# Tuning a minibinder for a Gallibacterium anatis protein

The target is a GA-like domain-containing protein from Gallibacterium anatis, or possibly one domain of it: VETPKTDAEKAAEELVKAAETAEEKAQEALDKANEDSSITPEEKAAIEKANEDVKKAKEKAAEAVDDLPASDVKDSLKDRVDEVNP

The starting design is an 82-residue minibinder: SEAEALAIGERVARDFGFRGRGHRHGDDPETVFLSVEMTDPETGVTVNAIFASYASPRKVTRVVRMQARALRRRARAARAAQ

The predicted pose of the binder on its target:
């Protein structure tokens, strides 16, 4: 896509990026817990918090994307948000 | 599904000769995660394999095998100390 993004599209994309980053951090929390070979209460809490952060970031991104006018950028951002797993 | 993921993990544990017990952590389907607790019946040594509720069968297998190999090493060390 060669057309410039609007300010609203840029803001929504930043929220999508934040949700994608939160998902990466949630995977890192799982990886760390596996390195310990046990589930401590602290590790369980960290995983649950990371998953909650993904949920919240995804909801915020989805809301911003839903508010966008119809466009190829909106469709692309919607696909990216839908791929984020809490 | 979660049940399928847990069943796969429990089967991988059995293939290594370990007792596998699946667990679901959390009440919210959007924040839940899963584990298979593997125990070597001879030594009692226990290791967890932890994965996302949405993990693919390949991912579950990979994680559980990695942790099963770690359990095997710990169980071997425990037997050597007897």
């Amino acid at each position: 896509v060669e057309t410039p993004k609007t300010d609203a599209e840029k803001a929504a994309e930043e929220l999508v990026k934040a949700a994608e980053t939160a998902e990466e951090k949630a995977q890192e929390a799982l990886d760390k817990a596996n390195e310990d070979s046990s589930i401590t209460p602290e590790e369980k809490a960290a995983i649950e918090k990371a998953n909650e952060d993904v949920k919240k970031a995804k909801e915020k991104a989805a809301e911003a994307v839903d508010d966008l006018p119809a466009s190829d950028v909106k469709d692309s951002l919607k696909d990216r948000v839908d791929e984020v797993n809490p | 599904s979660e049940a399928e993921a847990l069943a796969i993990g429990e089967r991988v544990a059995r293939d290594f000769g370990f007792r596998g017990r699946g667990h679901r952590h959390g009440d919210d389907p959007e924040t839940v995660f899963l584990s298979v607790e593997m125990t070597d019946p001879e030594t009692g040594v226990t290791v967890n394999a932890i994965f996302a509720s949405y993990a693919s069968p390949r991912k579950v297998t990979r994680v559980v095998r990695m942790q099963a190999r770690a359990l095997r090493r710990r169980a071997r060390a425990a037997r050597a100390a007897q």

The site spans two target helices, one carrying A33 and N34 and the other K44, I47, E48, N51 and K55. It also includes the connecting loop, with S37 and I39, and the target's C-terminal end.

Each candidate makes one replacement in the working design, meaning the best binder so far. The structures and binding outcomes are all predictions, with no experimental measurements behind them.

## 1. Q67H

Problem: Binder Q67, in helix 2, rests against target N34 and hydrogen-bonds to its backbone. Claim: Q67H and the working design are predicted to bind about equally. True or false?

Solution: False; predicted binding is worse. Histidine still hydrogen-bonds to N34, but no longer to its backbone. The stiffer ring probably cannot reproduce glutamine's geometry.

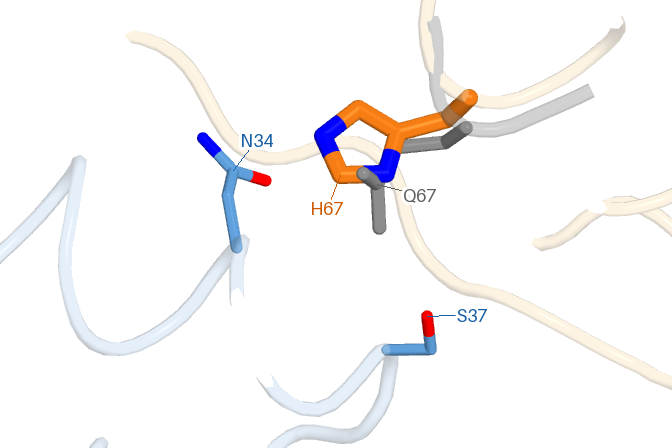
Q67H beside target N34 and S37, with the old side chain gray, the new one orange and target residues blue. Each close-up shows one of several predicted models, with close polar atoms joined by dashes; a bond that most other predictions lack is treated as absent in the text.

## 2. V32L

Problem: Binder loop residue V32 grazes target N51. True or false: V32L changes predicted binding very little.

Solution: True. Leucine makes the same marginal contact, so its extra carbon seems to add nothing. A tie leaves the working design unchanged.

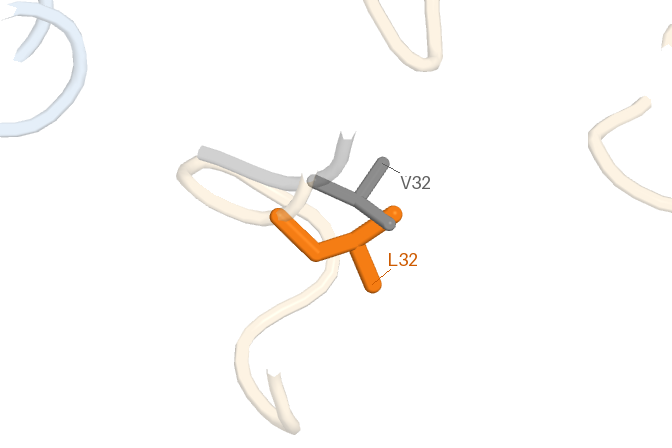
V32L, with no target residue near enough to draw.

## 3. H25W

Problem: Binder H25, in strand 1, leans on target I39. Up, down or flat: how does H25W affect predicted binding?

Solution: Down. Tryptophan still meets I39, but the binder shifts. Its Y54 gains a hydrogen bond to target N51, while its T31 loses one and its E30 stops packing against target K55. The larger ring may force a poorer overall fit.

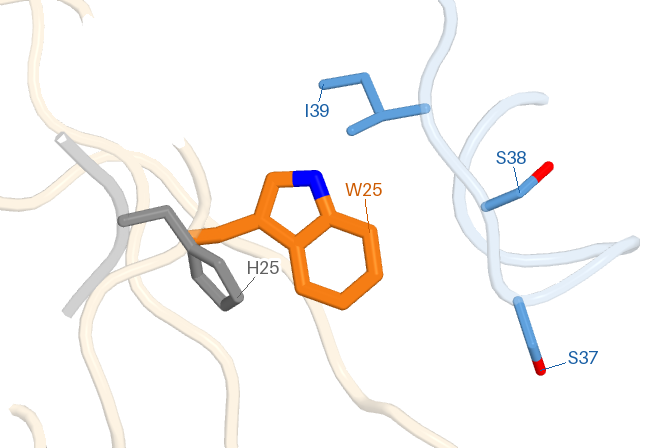
H25W near target S37, S38 and I39, with the old binder overlaid on the new pose.

## 4. I50A

Problem: Binder I50, in strand 3, nestles against target A33, N34 and I39, and its backbone hydrogen-bonds to N34. Claim: I50A matches the working design in predicted binding. True or false?

Solution: True, roughly. Alanine loses the packing but keeps the backbone bond, suggesting that this side chain contributes less than its contacts imply.

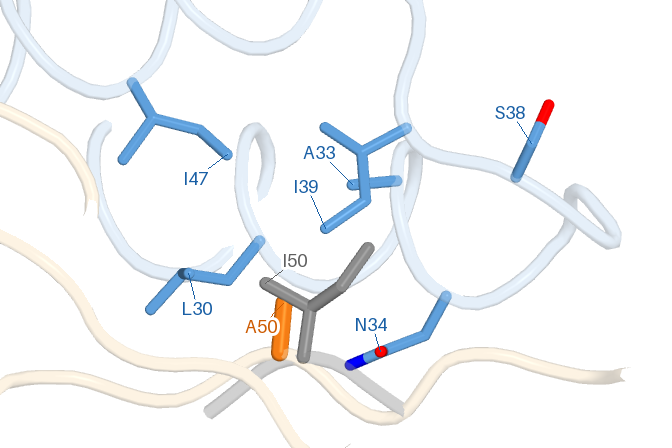
I50A among target L30, A33, N34, S38, I39 and I47.

## 5. A52I

Problem: Binder loop residue A52 brushes target L30. True or false: A52I makes little difference to predicted binding.

Solution: False; modelled binding deteriorates. Isoleucine reaches target I47 and the pose moves. Binder K59 gains a salt bridge to target E23, but binder T31 loses its bond to target N51. Accommodating the bulk apparently costs more than the new contacts return.

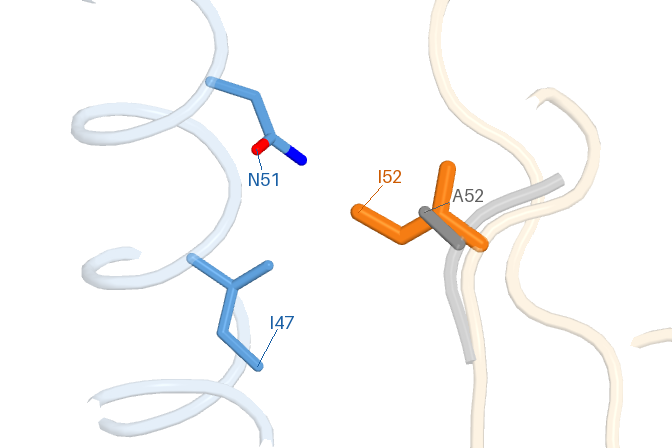
A52I near target I47 and N51, with the old binder overlaid on the new pose.

## 6. I50R

Problem: Binder I50 lies against target A33, N34 and I39. Does I50R send predicted binding up or down, or leave it flat?

Solution: Down, sharply. No reliable bound arrangement emerges. This largely nonpolar patch tolerates alanine, but probably cannot house a long, charged side chain that prefers water.

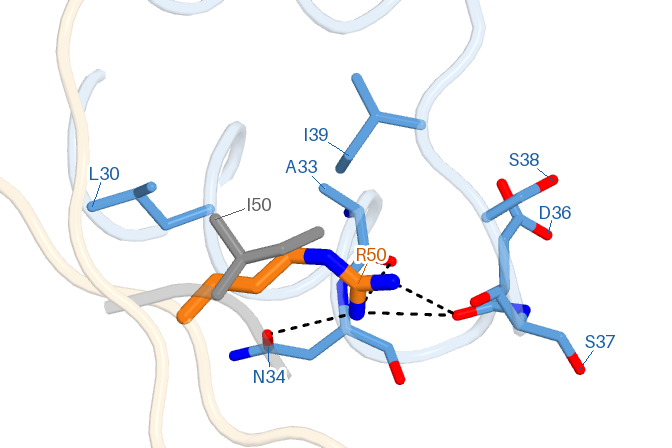
I50R among target L30, A33, N34 and D36 through I39.

## 7. G26D

Problem: Binder loop residue G26 has only slight contact with target E48. Claim: G26D is predicted to bind about as well as the working design. True or false?

Solution: True. Aspartate forms a salt bridge with target K44, but the binder repositions and its T31 loses the bond to target N51. Gains and losses plausibly cancel.

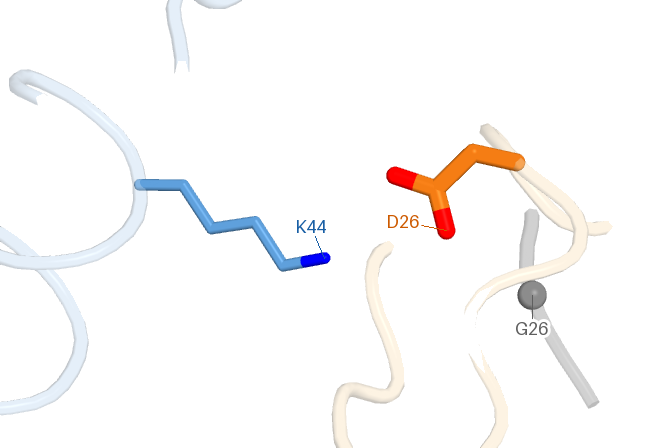
G26D beside target K44, with the old binder overlaid on the new pose.

## 8. H25N

Problem: The ring of binder H25 sits against target I39. True or false: H25N leaves predicted binding nearly unchanged.

Solution: True. Asparagine only skims target I39, K44 and E48. Together with H25W, this suggests that the position tolerates lost contact better than added bulk.

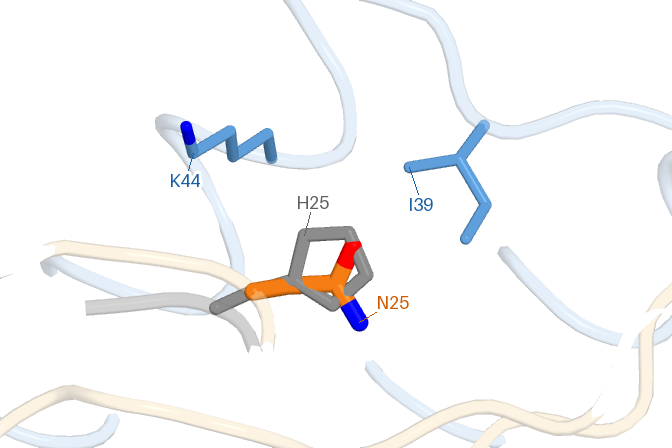
H25N near target I39 and K44.

## 9. F33L

Problem: Binder F33, in strand 2, lies across target K44, I47 and E48. Up, down or flat: what does F33L do to predicted binding?

Solution: Far down. The candidate cannot be placed on the target with confidence. Leucine is hydrophobic too, but likely lacks the broad face needed to cover I47 and the carbon stems of K44 and E48.

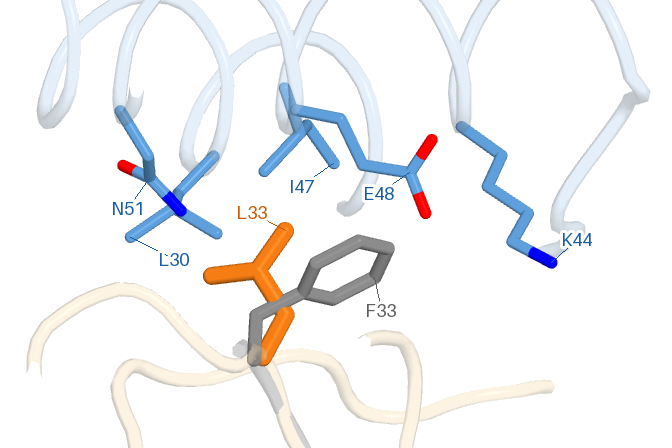
F33L overlaid on the earlier pose, with target L30, K44, I47, E48 and N51.

## 10. N48S

Problem: Binder N48, in strand 3, presses against target I39. Claim: N48S and the working design have similar predicted binding. True or false?

Solution: False; the candidate is expected to bind worse. Serine gives up I39 and only brushes target N34 and S37. Though still polar, it is probably too short to fill the space.

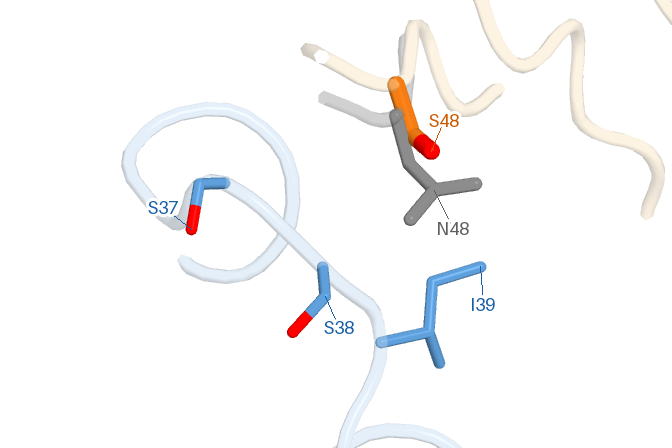
N48S beside target S37, S38 and I39.

## 11. T31K

Problem: Binder loop residue T31 contacts target N51 and E52, and its backbone hydrogen-bonds to N51. True or false: T31K hardly alters predicted binding.

Solution: False; computed binding weakens. Lysine lies along target E48 and E52 without forming a salt bridge. The N51 bond passes to binder V32, and binder E30 approaches the like-charged E52. The loop seems to settle less favorably.

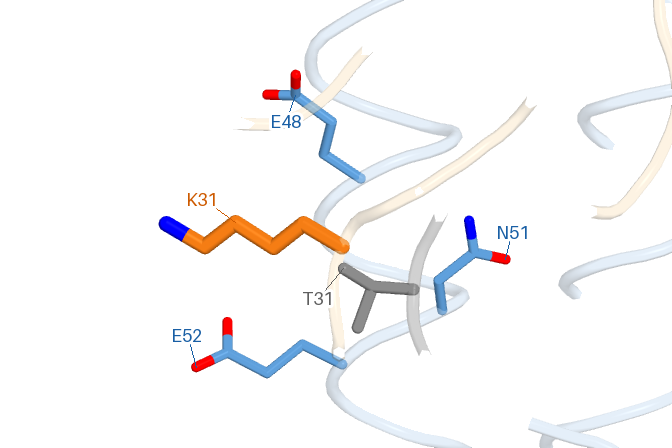
T31K near target E48, N51 and E52.

## 12. Q67A

Problem: Binder Q67 hydrogen-bonds to the backbone of target N34. With Q67A, is predicted binding up, down or flat?

Solution: Down. Alanine makes no lasting contact with the target. Since histidine also falls short, both glutamine's reach and its amide group probably matter.

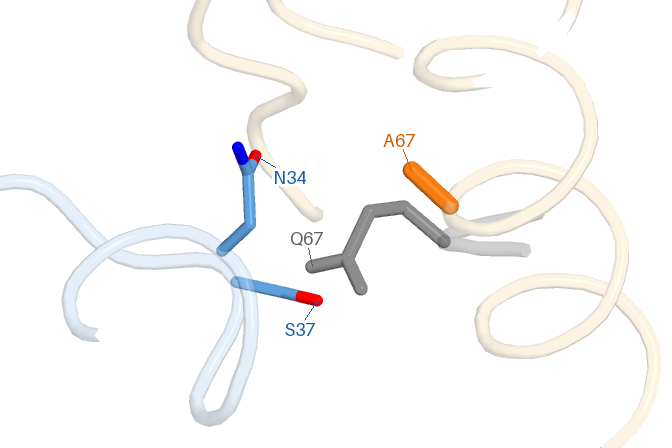
Q67A beside target N34 and S37.

## 13. V47A

Problem: Binder V47, in strand 3, lightly touches target S37. Claim: V47A and the working design are expected to bind about equally. True or false?

Solution: True. Alanine keeps the faint contact, while binder Q67 trades packing against target N34 for a further hydrogen bond to it. Valine's branches appear dispensable.

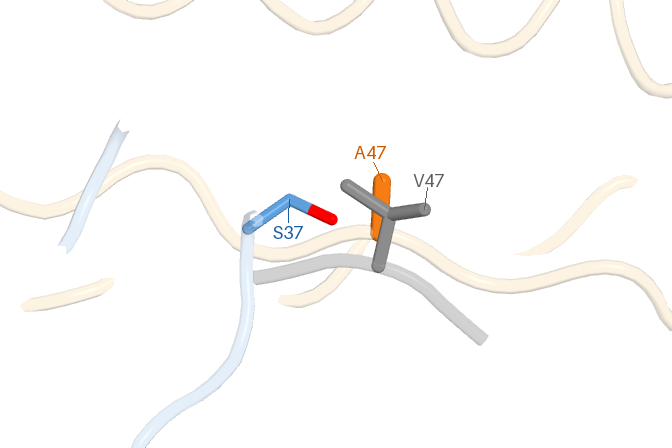
V47A beside target S37.

## 14. A49V

Problem: Binder A49, also in strand 3, just reaches target N34. True or false: A49V has little effect on predicted binding.

Solution: False; modelled binding deteriorates. There is no dependable pose, so contacts cannot explain the loss. One possibility is that valine crowds a tight space.

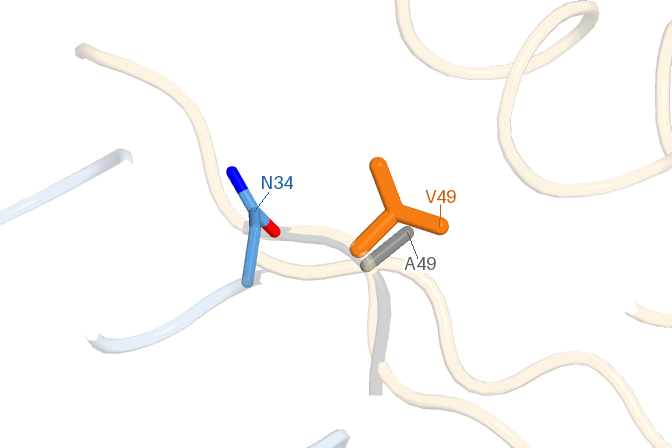
A49V beside target N34.

## 15. K59E

Problem: Binder K59, in helix 2, makes glancing contact with target Q27. Up, down or flat: how does K59E affect predicted binding?

Solution: Up, and K59E joins the working design. The glutamate has no persistent target contact, but binder Q67 now hydrogen-bonds to target S37, adds a bond to N34 and moves its packing to S37. Reversing the charge may help the helix settle, though the contacts do not show how.

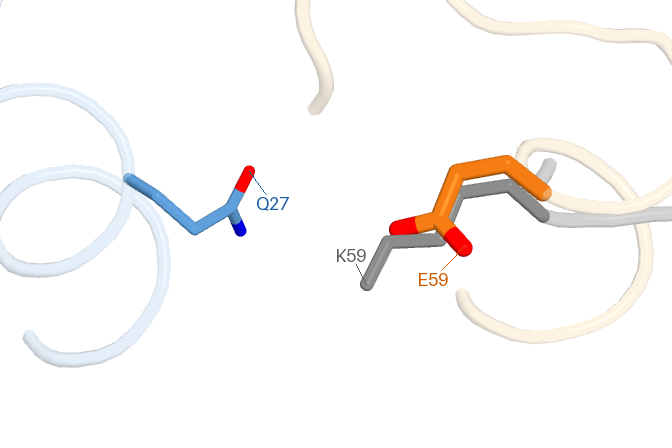
K59E near target Q27.

## 16. F33I

Problem: In the working design, now carrying K59E, F33 covers target K44, I47 and E48. Claim: adding F33I leaves predicted binding about equal. True or false?

Solution: False; predicted binding is far worse. Isoleucine touches the same residues, but packing is lost between binder N48 and target I39, and between binder Q67 and target S37. As with leucine, an aliphatic side chain seems unable to seat the binder as the flat ring does.

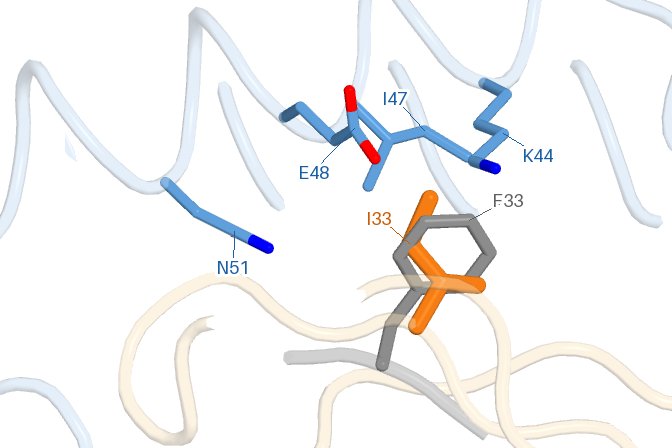
F33I among target K44, I47, E48 and N51.

## 17. A52S

Problem: Binder A52 sits in its loop, scarcely in contact with target L30. True or false: compared with the working design, A52S changes predicted binding very little.

Solution: False; predicted binding improves, and A52S is kept. Serine hydrogen-bonds to the backbone of target P86, and binder Y54 now rests against that proline. Unlike isoleucine, serine is apparently small enough to add a contact without displacing the binder.

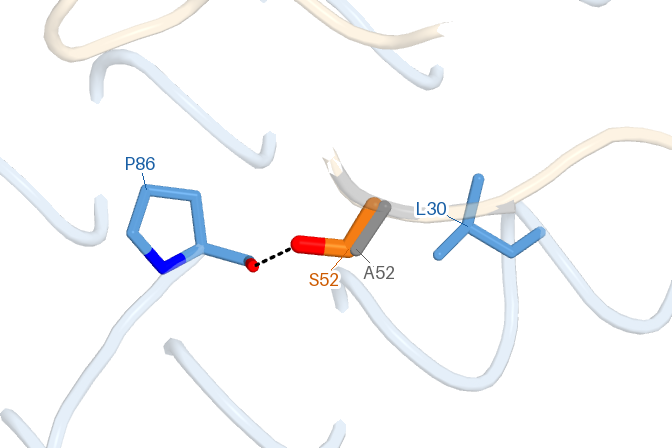
A52S near target L30 and P86.

## What this target wants from a binder

The best design is K59E+A52S, which has a confidently modelled interface and is predicted to bind far better than the start: SEAEALAIGERVARDFGFRGRGHRHGDDPETVFLSVEMTDPETGVTVNAIFSSYASPREVTRVVRMQARALRRRARAARAAQ

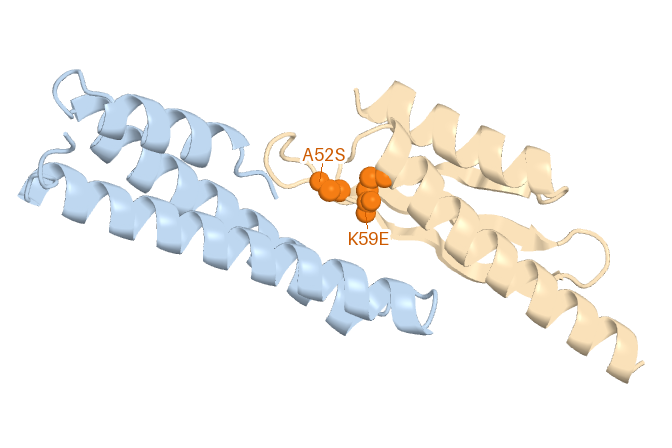
The final complex, with the target pale blue, the binder pale orange and the side chains from K59E+A52S as orange spheres.

Above all, the predictions favor phenylalanine at binder position 33, against target K44 and I47. They also favor amide side chains that reach the target's N34 to I39 stretch: glutamine at binder 67 and asparagine at 48. Threonine is preferred over lysine at binder 31, where the backbone bonds to target N51.

At the edges, the predictions favor a small hydrogen-bonding serine at binder 52, facing target P86, and glutamate over lysine at binder 59, probably through an indirect effect. Binder 50 accepts either isoleucine or alanine, both nonpolar and both preserving the backbone bond to target N34.

The binder replacements they disfavor most are leucine or isoleucine at 33 and arginine at 50, followed by extra hydrophobic bulk at 25, 49 or 52. New contacts alone are a poor guide: even the salt bridge from G26D brings no predicted gain, likely because existing contacts are lost along the way.